Designing an antibody Fv against a gammaproteobacterial DNA-binding protein

The target is a DNA-binding protein from Gammaproteobacteria: MIKERVITIIKHSGMKNPELEAQTGIGRYTWQNIRNKPERELKTEEIEAVVKLYPHYALWIASGEIAPEIGQTSPEYDEVNSKLDSRAEG

The starting antibody, numbered sequentially along each chain: VH: QVQLQQSGPRLVRPSQTLSLTCAISGDSVSSRFVVWSWIRQSPSRGLEWLGRTFYFLVWIDDYAVSVKSRITVNPDTSRNQFTLQLNSVTPEDTALYYCARGTLIKSRFSGILDYWGQGTLVTVSS VL: QSALTQPASVSGSPGQSITISCTGTSSDIGRHNFVSWYQQHPDKAPKVLLYEVSKRPSGVSSRFSGSKSGNTASLTISGLQAEDQADYHCSSINSNYQPVFGGGTKLTVL

Structure prediction before any mutation:
């Protein structure tokens, strides 16, 4: 579901709600409700705000799919590939 | 049948902005699972991918590091086209410029460029 | 300075097989299976021949085949024909998942 993937991105980023407000223009208490209220549906503008912050995750947010060949990934994919890049340090 | 028709000036002065247009027929610039790219070609550097734009929930742009500070690729849904703007050009930007479409394979992106415009030779000179 | 290294030229006679190499690094060809090959005749745009190392789009002759080992991809053209005389470009993705190209190889059919 889109909300679960958005929540995953927010958690993975480590941003607290005040920083999310600064980065998106969407209020910190809105982010608190999104994180903490399971029945709170996302608004289109909230989904778009996360996609604008992480354009590399747009396909994954929308569909759960990735396409690395065009730069569309997921947080898990990037975490695995970051470890490979660190090992390969050239 | 998908066709990409390029237009724009052939001569641009140094420090000015290079602007090219790619008009699309047989497809939509906002089509799901397609990616619209600009590529250039010169004798000294061969083919060089410059950037792309595509629509997944919002318009997504992705630009080559070498031009990232100077490039904008803009979709225009009303005219069914996308444009290249490259600021602050130098003679090193002299090249044959192509627009291209990234094709779909079984409703997934393949990363290949299956339809290309006819090419526009742009000279950057005083 | 192309990101991927190809020979500047190769030649062969009609009926022969030729191979064009494309060498990258462990960050592109060595890491990903997103290698593509494009054929370009004079004054024409490139046309895709192969993608994902060895896959052929519809309409591309089975005389074109591809492989990869380590950091080097290869395009093989069997049963060489006059119309195969063209420039050949390899492509992969870099560590930023952006397309990178080889410098191109001019094939001459003798």
């Amino acid at each position: 579901m889109i909300k679960e993937r958005v929540i995953t991105i927010i958690k993975h980023s480590g941003m607290k709600n005040p920083e999310l407000e600064a980065q998106t223009g969407i209020g910190r208490y809105t982010w608190q409700n999104i994180r903490n209220k399971p029945e709170r549906e996302l608004k289109t503008e909230e989904i778009e705000a996360v996609v604008k912050l992480y354009p590399h995750y747009a396909l994954w947010i929308a569909s759960g799919e990735i396409a690395p060949e065009i730069g569309q990934t997921s947080p898990e994919y990037d975490e695995v590939n970051s470890k490979l890049d660190s090992r390969a340090e050239g | 049948q998908v066709q990409l028709q390029q237009s724009g000036p052939r001569l641009v002065r140094p420090s000015q902005t290079l602007s090219l247009t790619c008009a699309i027929s047989g497809d939509s610039v906002s089509s799901r699972f397609v990616v619209w790219s600009w590529i250039r070609q010169s004798p000294s550097r061969g083919l060089e991918w410059l950037g792309r734009t595509f629509y997944f929930l919002v318009w997504i742009d992705d630009y080559a590091v070498s031009v990232k500070s100077r490039i904008t690729v803009n979709p225009d849904t009303s005219r069914n086209q996308f444009t290249l703007q490259l600021n602050s050009v130098t003679p090193e930007d002299t090249a044959l410029y192509y627009c291209a479409r990234g094709t779909l394979i079984k409703s997934r992106f393949s990363g290949i460029l299956d339809y290309w415009g006819q090419g526009t030779l742009v000279t950057v000179s005083s | 300075q192309s990101a991927l290294t190809q020979p500047a030229s190769v030649s062969g006679s009609p009926g022969q097989s030729i191979t064009i190499s494309c060498t990258g690094t462990s960050s592109d060809i060595g890491r990903h299976n997103f290698v593509s090959w494009y054929q370009q005749h004079p004054d024409k745009a490139p046309k895709v021949l192969l993608y994902e190392v060895s896959k052929r789009p519809s309409g591309v002759s089975s005389r074109f085949s591809g492989s990869k080992s380590g950091n080097t991809a290869s395009l093989t053209i069997s049963g060489l024909q006059a119309e195969d005389q063209a420039d050949y470009h390899c492509s992969s993705i870099n560590s930023n998942y952006q397309p990178v190209f080889g410098g191109g190889t001019k094939l001459t059919v003798l």

Every structure and outcome here reflects a computer model's view of the interface, and none comes from a laboratory measurement.

1. What happens if we change light-chain I to H at position 93, in CDR-L3? Result: this is expected to hurt badly. Light-chain I93 rests against target E69, and with histidine there the antibody cannot be placed reliably on the target. Although glutamate is charged at its tip, its stem is hydrocarbon, which may suit a branched, nonpolar neighbour better than a polar ring. The starting antibody remains the working design.

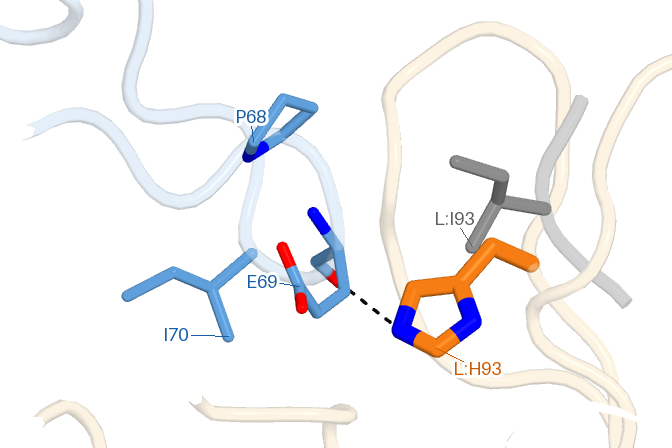
Light-chain I to H at position 93, with the old side chain gray, the new one orange, and target P68, E69 and I70 blue. Each close-up shows one of several predicted models, with close polar atoms joined by dashes; the text counts only contacts that most of the models share.

2. How does CDR-H2 take heavy-chain R to W at position 52 together with F to R at position 56? Result: the pair is expected to hurt severely. In the working design, R52 lies against target I70 and hydrogen-bonds to its backbone, while F56 covers target A58, L59 and Q72. The candidate has no dependable pose. Tryptophan may fail to reproduce that bond, and arginine brings charge to a largely nonpolar patch, so either could be responsible.

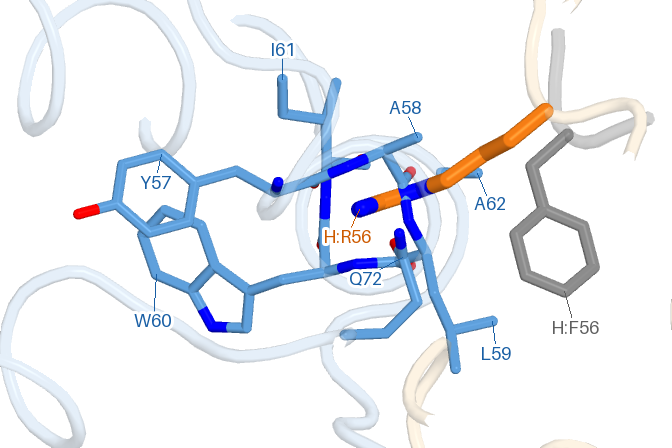
Heavy-chain F to R at position 56, overlaid on the earlier pose near target A58, L59 and Q72.

3. What about heavy-chain F to H at position 54, F to L at position 56 and I to L at position 60? Result: together they are expected to hurt greatly. The two phenylalanines meet target Q72, F56 also reaches target A58 and L59, and I60 sits on target P55. With all three replaced, the docking becomes uncertain. Reshaping so much of CDR-H2 may spoil its fit, but no single change can be blamed.

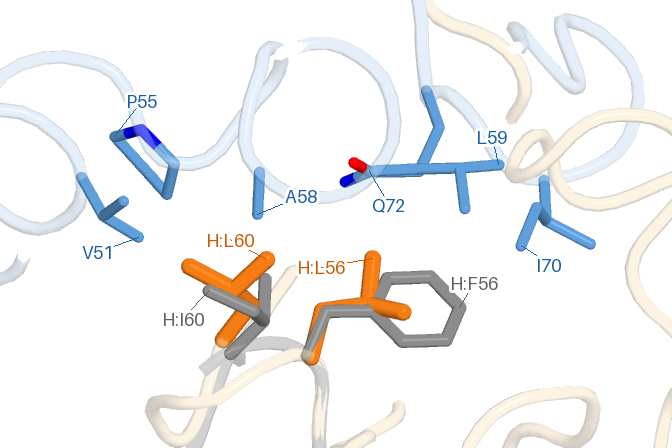
Heavy-chain F to L at position 56 and I to L at position 60, overlaid near target P55, A58 and L59.

4. Suppose we make heavy-chain F to Y at position 54 and V to I at position 58: what follows? Result: this is expected to help, and the candidate becomes the working design. Y54 keeps the contact with target Q72, adds a hydrogen bond to it and reaches target I70. I58 stays against target V51 and K52 but loses valine's contact with E48. Elsewhere, light-chain R31 now meets target D85. A hydroxyl suits glutamine's amide and could explain the gain, though neither change is tested alone.

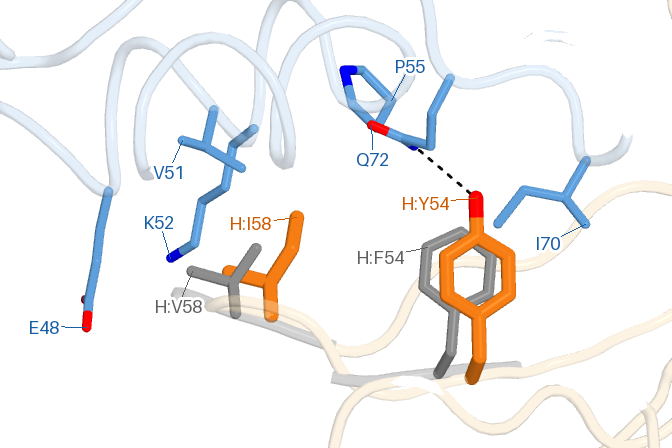
Heavy-chain F to Y at position 54 and V to I at position 58, with target V51, K52, I70 and Q72.

5. Where do heavy-chain Y to W at position 54 and I to G at position 60, plus light-chain N to E at position 96, take us? Result: they are expected to hurt badly, and no convincing complex emerges. Tryptophan lacks the hydroxyl that probably bonds to target Q72, and glycine leaves no side chain to lay on target P55. Light-chain N96 has no consistent contact to lose, making the heavy-chain changes the likelier causes.

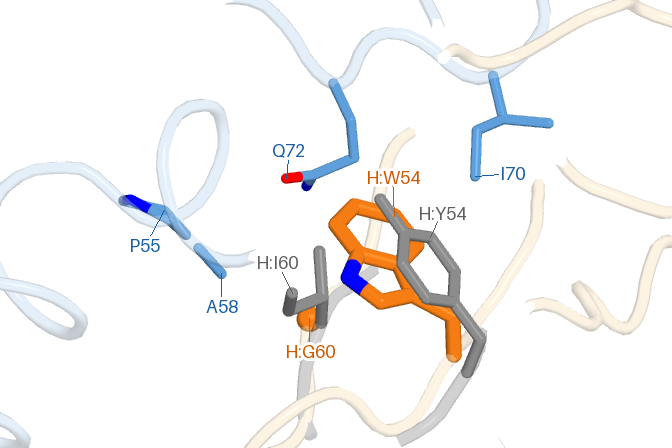
Heavy-chain Y to W at position 54 and I to G at position 60, overlaid near target P55, I70 and Q72.

6. What would you expect from heavy-chain R to H at position 52 with light-chain F to R at position 34? Result: the combination is expected to hurt a great deal, leaving the pose unresolved. Histidine may be too short to reach the backbone of target I70 as R52 does. Light-chain F34 lies across target P68 and E69, and although arginine could in principle pair with the glutamate, it gives up a ring well suited to proline.

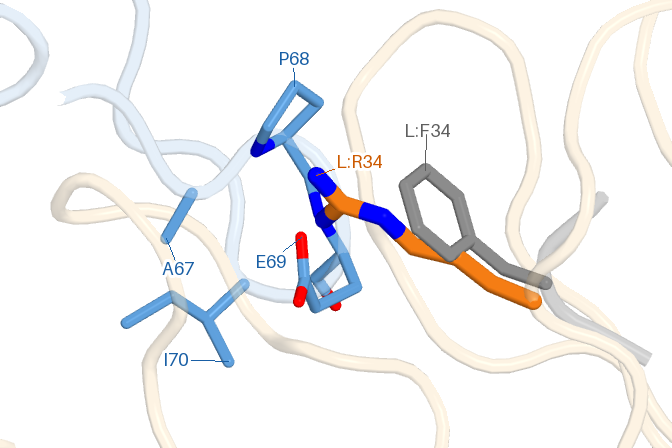
Light-chain F to R at position 34, overlaid near target P68 and E69.

7. How do heavy-chain R to L at position 52 and S to N at position 110 fare alongside light-chain Y to E at position 97? Result: they are expected to hurt severely, with no trustworthy placement. Leucine's side chain cannot hydrogen-bond to target I70. Light-chain Y97 spans target P68, G71, T73 and Y77, a surface that a smaller, charged glutamate probably covers poorly. Heavy-chain S110 only grazes target E69, so its part is unclear.

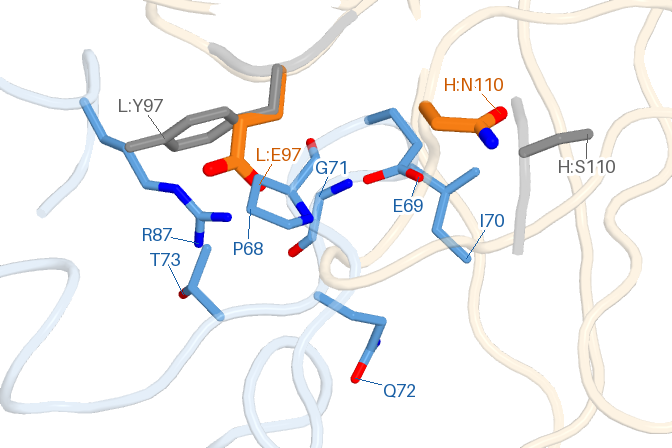
Light-chain Y to E at position 97 and heavy-chain S to N at position 110, overlaid near target P68, E69 and G71.

8. What if heavy-chain L to Y at position 57 accompanies light-chain R to T at position 31? Result: this is expected to hurt greatly. Heavy-chain L57 nestles against target V51 and A62, while light-chain R31 forms a salt bridge with target D85. The candidate's own contacts are too uncertain to read. Tyrosine may crowd the small nonpolar site, and threonine cannot supply the positive charge.

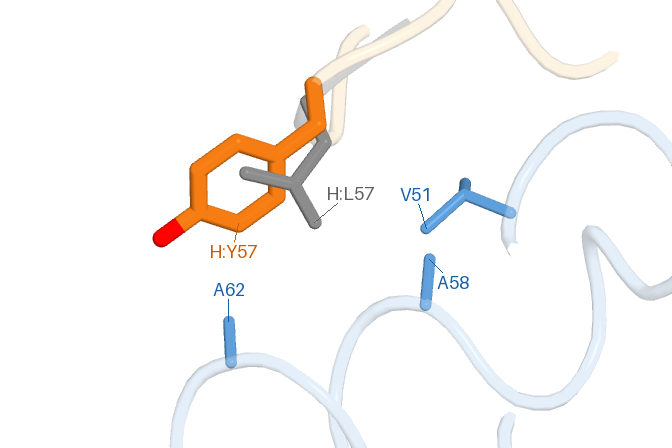
Heavy-chain L to Y at position 57, overlaid near target V51, A58 and A62.

9. What does heavy-chain I to L at position 58 do by itself? Result: it is expected to hurt badly. I58 leans on target V51 and K52, whereas the leucine version finds no reliable pose. The two side chains match in size, so shape is the likely issue: isoleucine, like the original valine, branches right beside the backbone, and leucine branches farther out.

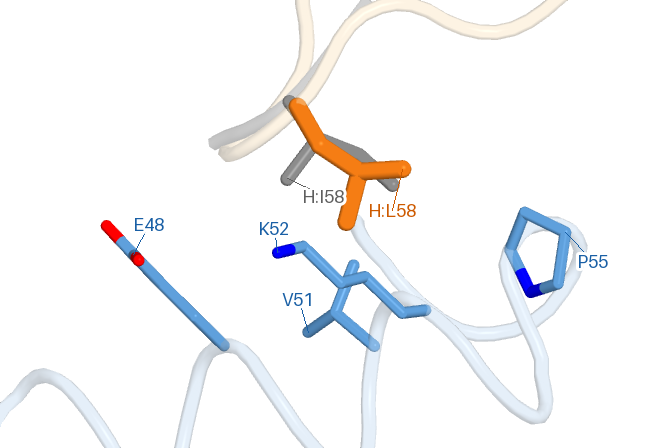
Heavy-chain I to L at position 58, overlaid near target E48, V51 and K52.

10. And heavy-chain I to T at position 58 and S to Y at position 110, with light-chain H to Y at position 32? Result: the set is expected to hurt severely, and the docking is unsettled. Threonine keeps the early branch but offers a hydroxyl where I58 meets target V51 and K52, hinting that nonpolar character matters too. Heavy-chain S110 and light-chain H32 merely brush target E69 and Y77 respectively, and the larger tyrosines might also crowd those spots.

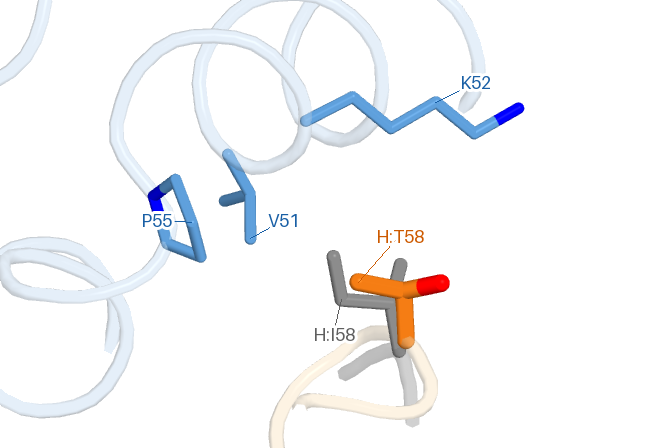
Heavy-chain I to T at position 58, overlaid near target V51, K52 and P55.

11. What comes of heavy-chain I to V at position 60? Result: this is expected to hurt a great deal. Where isoleucine rests on target P55, valine hardly reaches it. The pose shifts, with heavy-chain F109 leaving target L59 and light-chain Y97 leaving target T73 and Y77. One extra carbon apparently helps seat both chains in this design.

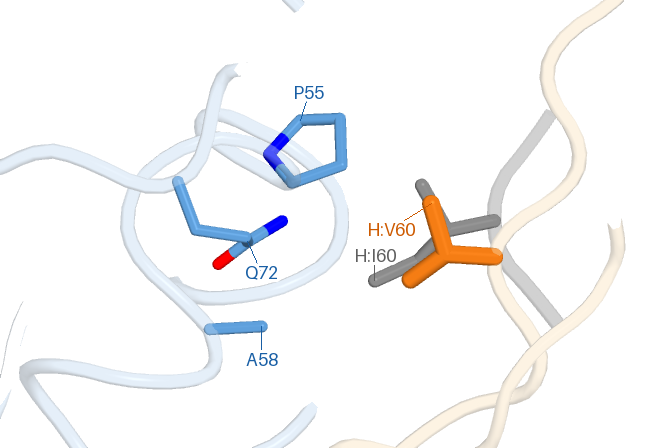
Heavy-chain I to V at position 60, with target P55, A58 and Q72.

12. How does CDR-H3 take heavy-chain G to A at position 111? Result: the change is expected to help, and it joins the working design. Glycine only skims target E69 and I70, while alanine makes a backbone hydrogen bond to E69. Heavy-chain F33, L104 and R108 gain contacts with target L59, A67 and E65 respectively, although heavy-chain V35 leaves target I70 and heavy-chain F109 leaves target L59 and A67. Alanine restricts backbone motion, so it may steady a useful loop shape.

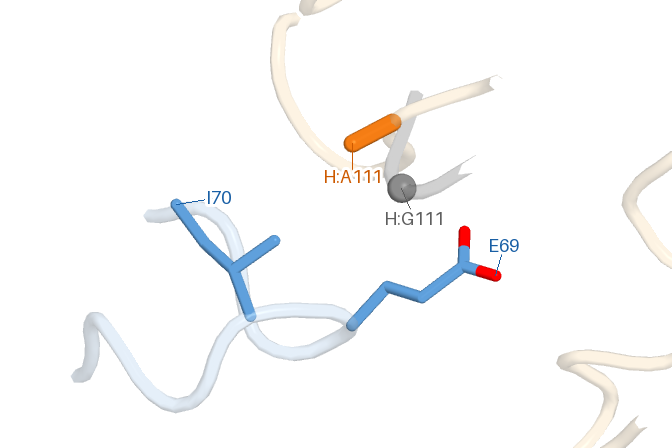
Heavy-chain G to A at position 111, with target E69 and I70.

13. What follows from heavy-chain S to T at position 110, with light-chain F to R at position 34 and N to V at position 96? Result: these are expected to hurt badly, leaving no credible pose. Heavy-chain S110 now hydrogen-bonds to target E69, which threonine's added methyl might disturb. Light-chain N96 still lacks a steady partner. As in candidate 6, losing the ring against target P68 and E69 is a plausible but unisolated cause.

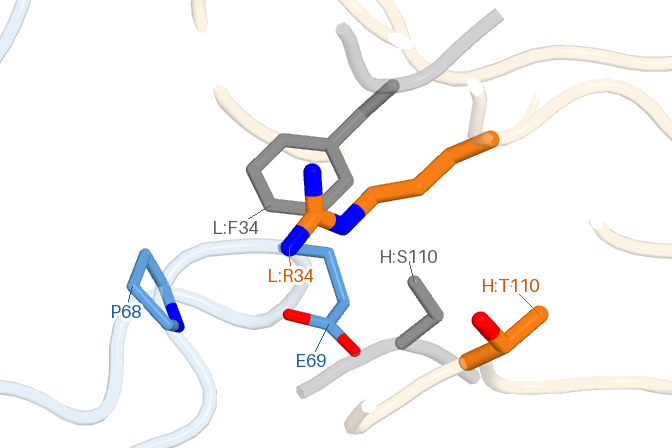
Light-chain F to R at position 34 and heavy-chain S to T at position 110, with target P68 and E69.

14. What about heavy-chain S to K at position 110, with light-chain F to Y at position 34 and Y to N at position 97? Result: this candidate is expected to hurt greatly. Despite its opposite charge, lysine scarcely meets target E69, and serine's hydrogen bond is gone. Light-chain Y34 keeps target E69 but loses P68. Light-chain N97 touches target I70 and G71, where tyrosine covers P68, G71, Y77 and R87. Heavy-chain F33 gains target S63, but other heavy-chain contacts with target E48, P55 and A67 disappear. Thinner coverage, especially around target P68, may explain the decline.

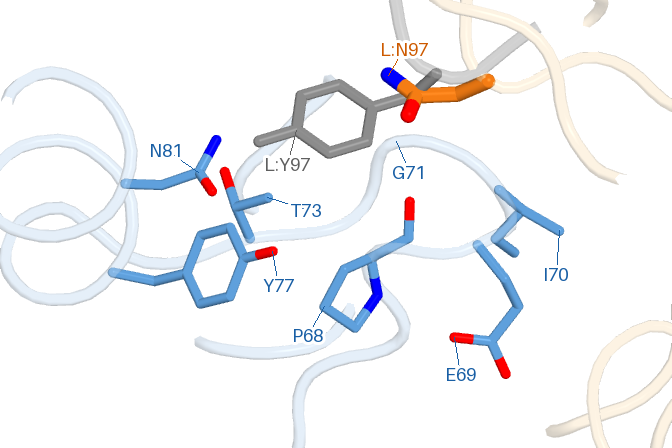
Light-chain Y to N at position 97, with target P68, I70, G71 and Y77.

15. Where do heavy-chain L to F at position 57 and S to E at position 110, plus light-chain F to T at position 34, leave us? Result: they are expected to hurt severely, and the antibody's placement is doubtful. Phenylalanine may overfill leucine's space among target V51, I61 and A62. Glutamate could repel target E69, to which serine bonds, and threonine probably covers target P68 and E69 less well than a ring.

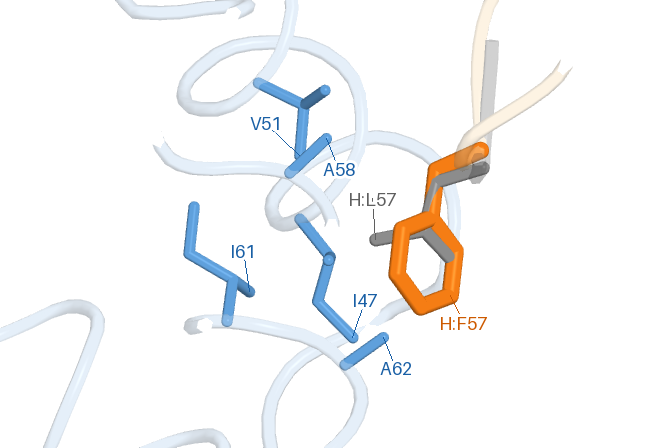
Heavy-chain L to F at position 57, overlaid near target V51, I61 and A62.

16. What happens with heavy-chain Y to F at position 54 and L to P at position 104? Result: the pair is expected to hurt badly, with no well-defined complex. Phenylalanine forfeits the hydrogen bond to target Q72, while proline replaces a leucine lying on target A67 and may distort CDR-H3. Since the starting antibody docks with F54, proline is the stronger suspect.

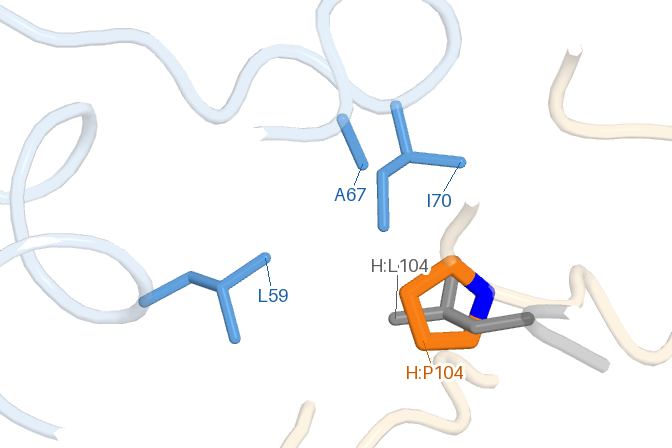
Heavy-chain L to P at position 104, with target L59, A67 and I70.

17. What would you expect from heavy-chain F to V at position 56, G to L at position 102 and S to G at position 110? Result: together they are expected to help, and all enter the working design. V56 retains target A58 and L59 while giving up I70 and Q72. L102 reaches target I70, where glycine has no steady contact, and G110 bonds to target E69 through its backbone, replacing serine's hydrogen bond. Heavy-chain V35 and L104 also gain target I70, and heavy-chain A111 settles against target E69. Heavy-chain F33 and R108 lose target L59 and E65, and heavy-chain F109 loses a backbone bond to target E69. Closer nonpolar packing around I70 may outweigh these losses, but the credit belongs to the set.

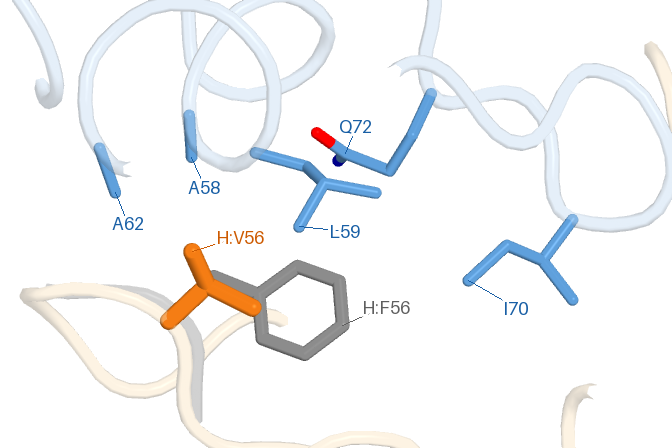
Heavy-chain F to V at position 56, with target A58, L59, I70 and Q72.

The best design is candidate 17, which carries heavy-chain Y54, V56, I58, L102, G110 and A111 with the original light chain. Its interface is confidently modelled, and it is predicted to be far better than the start: VH: QVQLQQSGPRLVRPSQTLSLTCAISGDSVSSRFVVWSWIRQSPSRGLEWLGRTYYVLIWIDDYAVSVKSRITVNPDTSRNQFTLQLNSVTPEDTALYYCARLTLIKSRFGAILDYWGQGTLVTVSS VL: QSALTQPASVSGSPGQSITISCTGTSSDIGRHNFVSWYQQHPDKAPKVLLYEVSKRPSGVSSRFSGSKSGNTASLTISGLQAEDQADYHCSSINSNYQPVFGGGTKLTVL

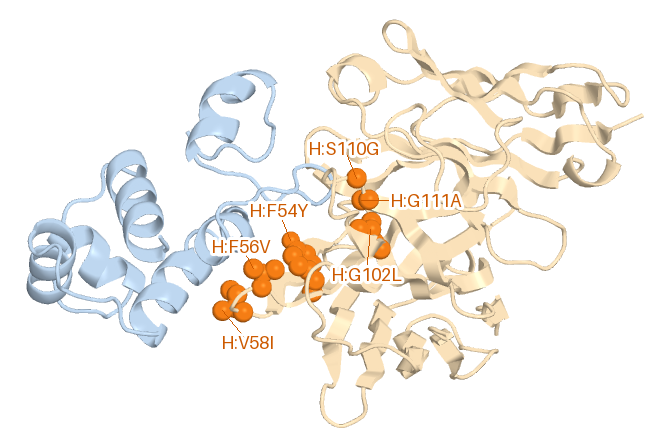
The whole final complex, with the target pale blue, the antibody pale orange and side chains that differ from the start as orange spheres.

So what does this target want from a binder? The predictions favor surrounding target I70 with nonpolar side chains, here heavy-chain V35, L102 and L104, while heavy-chain R52 bonds to its backbone and heavy-chain Y54 bonds to target Q72. Beside target E69 they favor small residues at heavy-chain positions 110 and 111, along with light-chain I93. The target's helical surface suits closely fitted aliphatic residues: heavy-chain V56, L57 and I58. Heavy-chain I60 seems worth keeping, since shortening it is costly in an earlier design, although it is not among the final contacts. Light-chain F34 and Y97 supply aromatic cover for target P68.

The clearest changes to avoid, each tested alone, are histidine at light-chain position 93, leucine at heavy-chain position 58 and valine at heavy-chain position 60. More tentatively, because the changes come in groups, the predictions disfavor replacing heavy-chain R52, putting a ring at heavy-chain position 57 or proline at 104, and introducing charged residues beside target E69.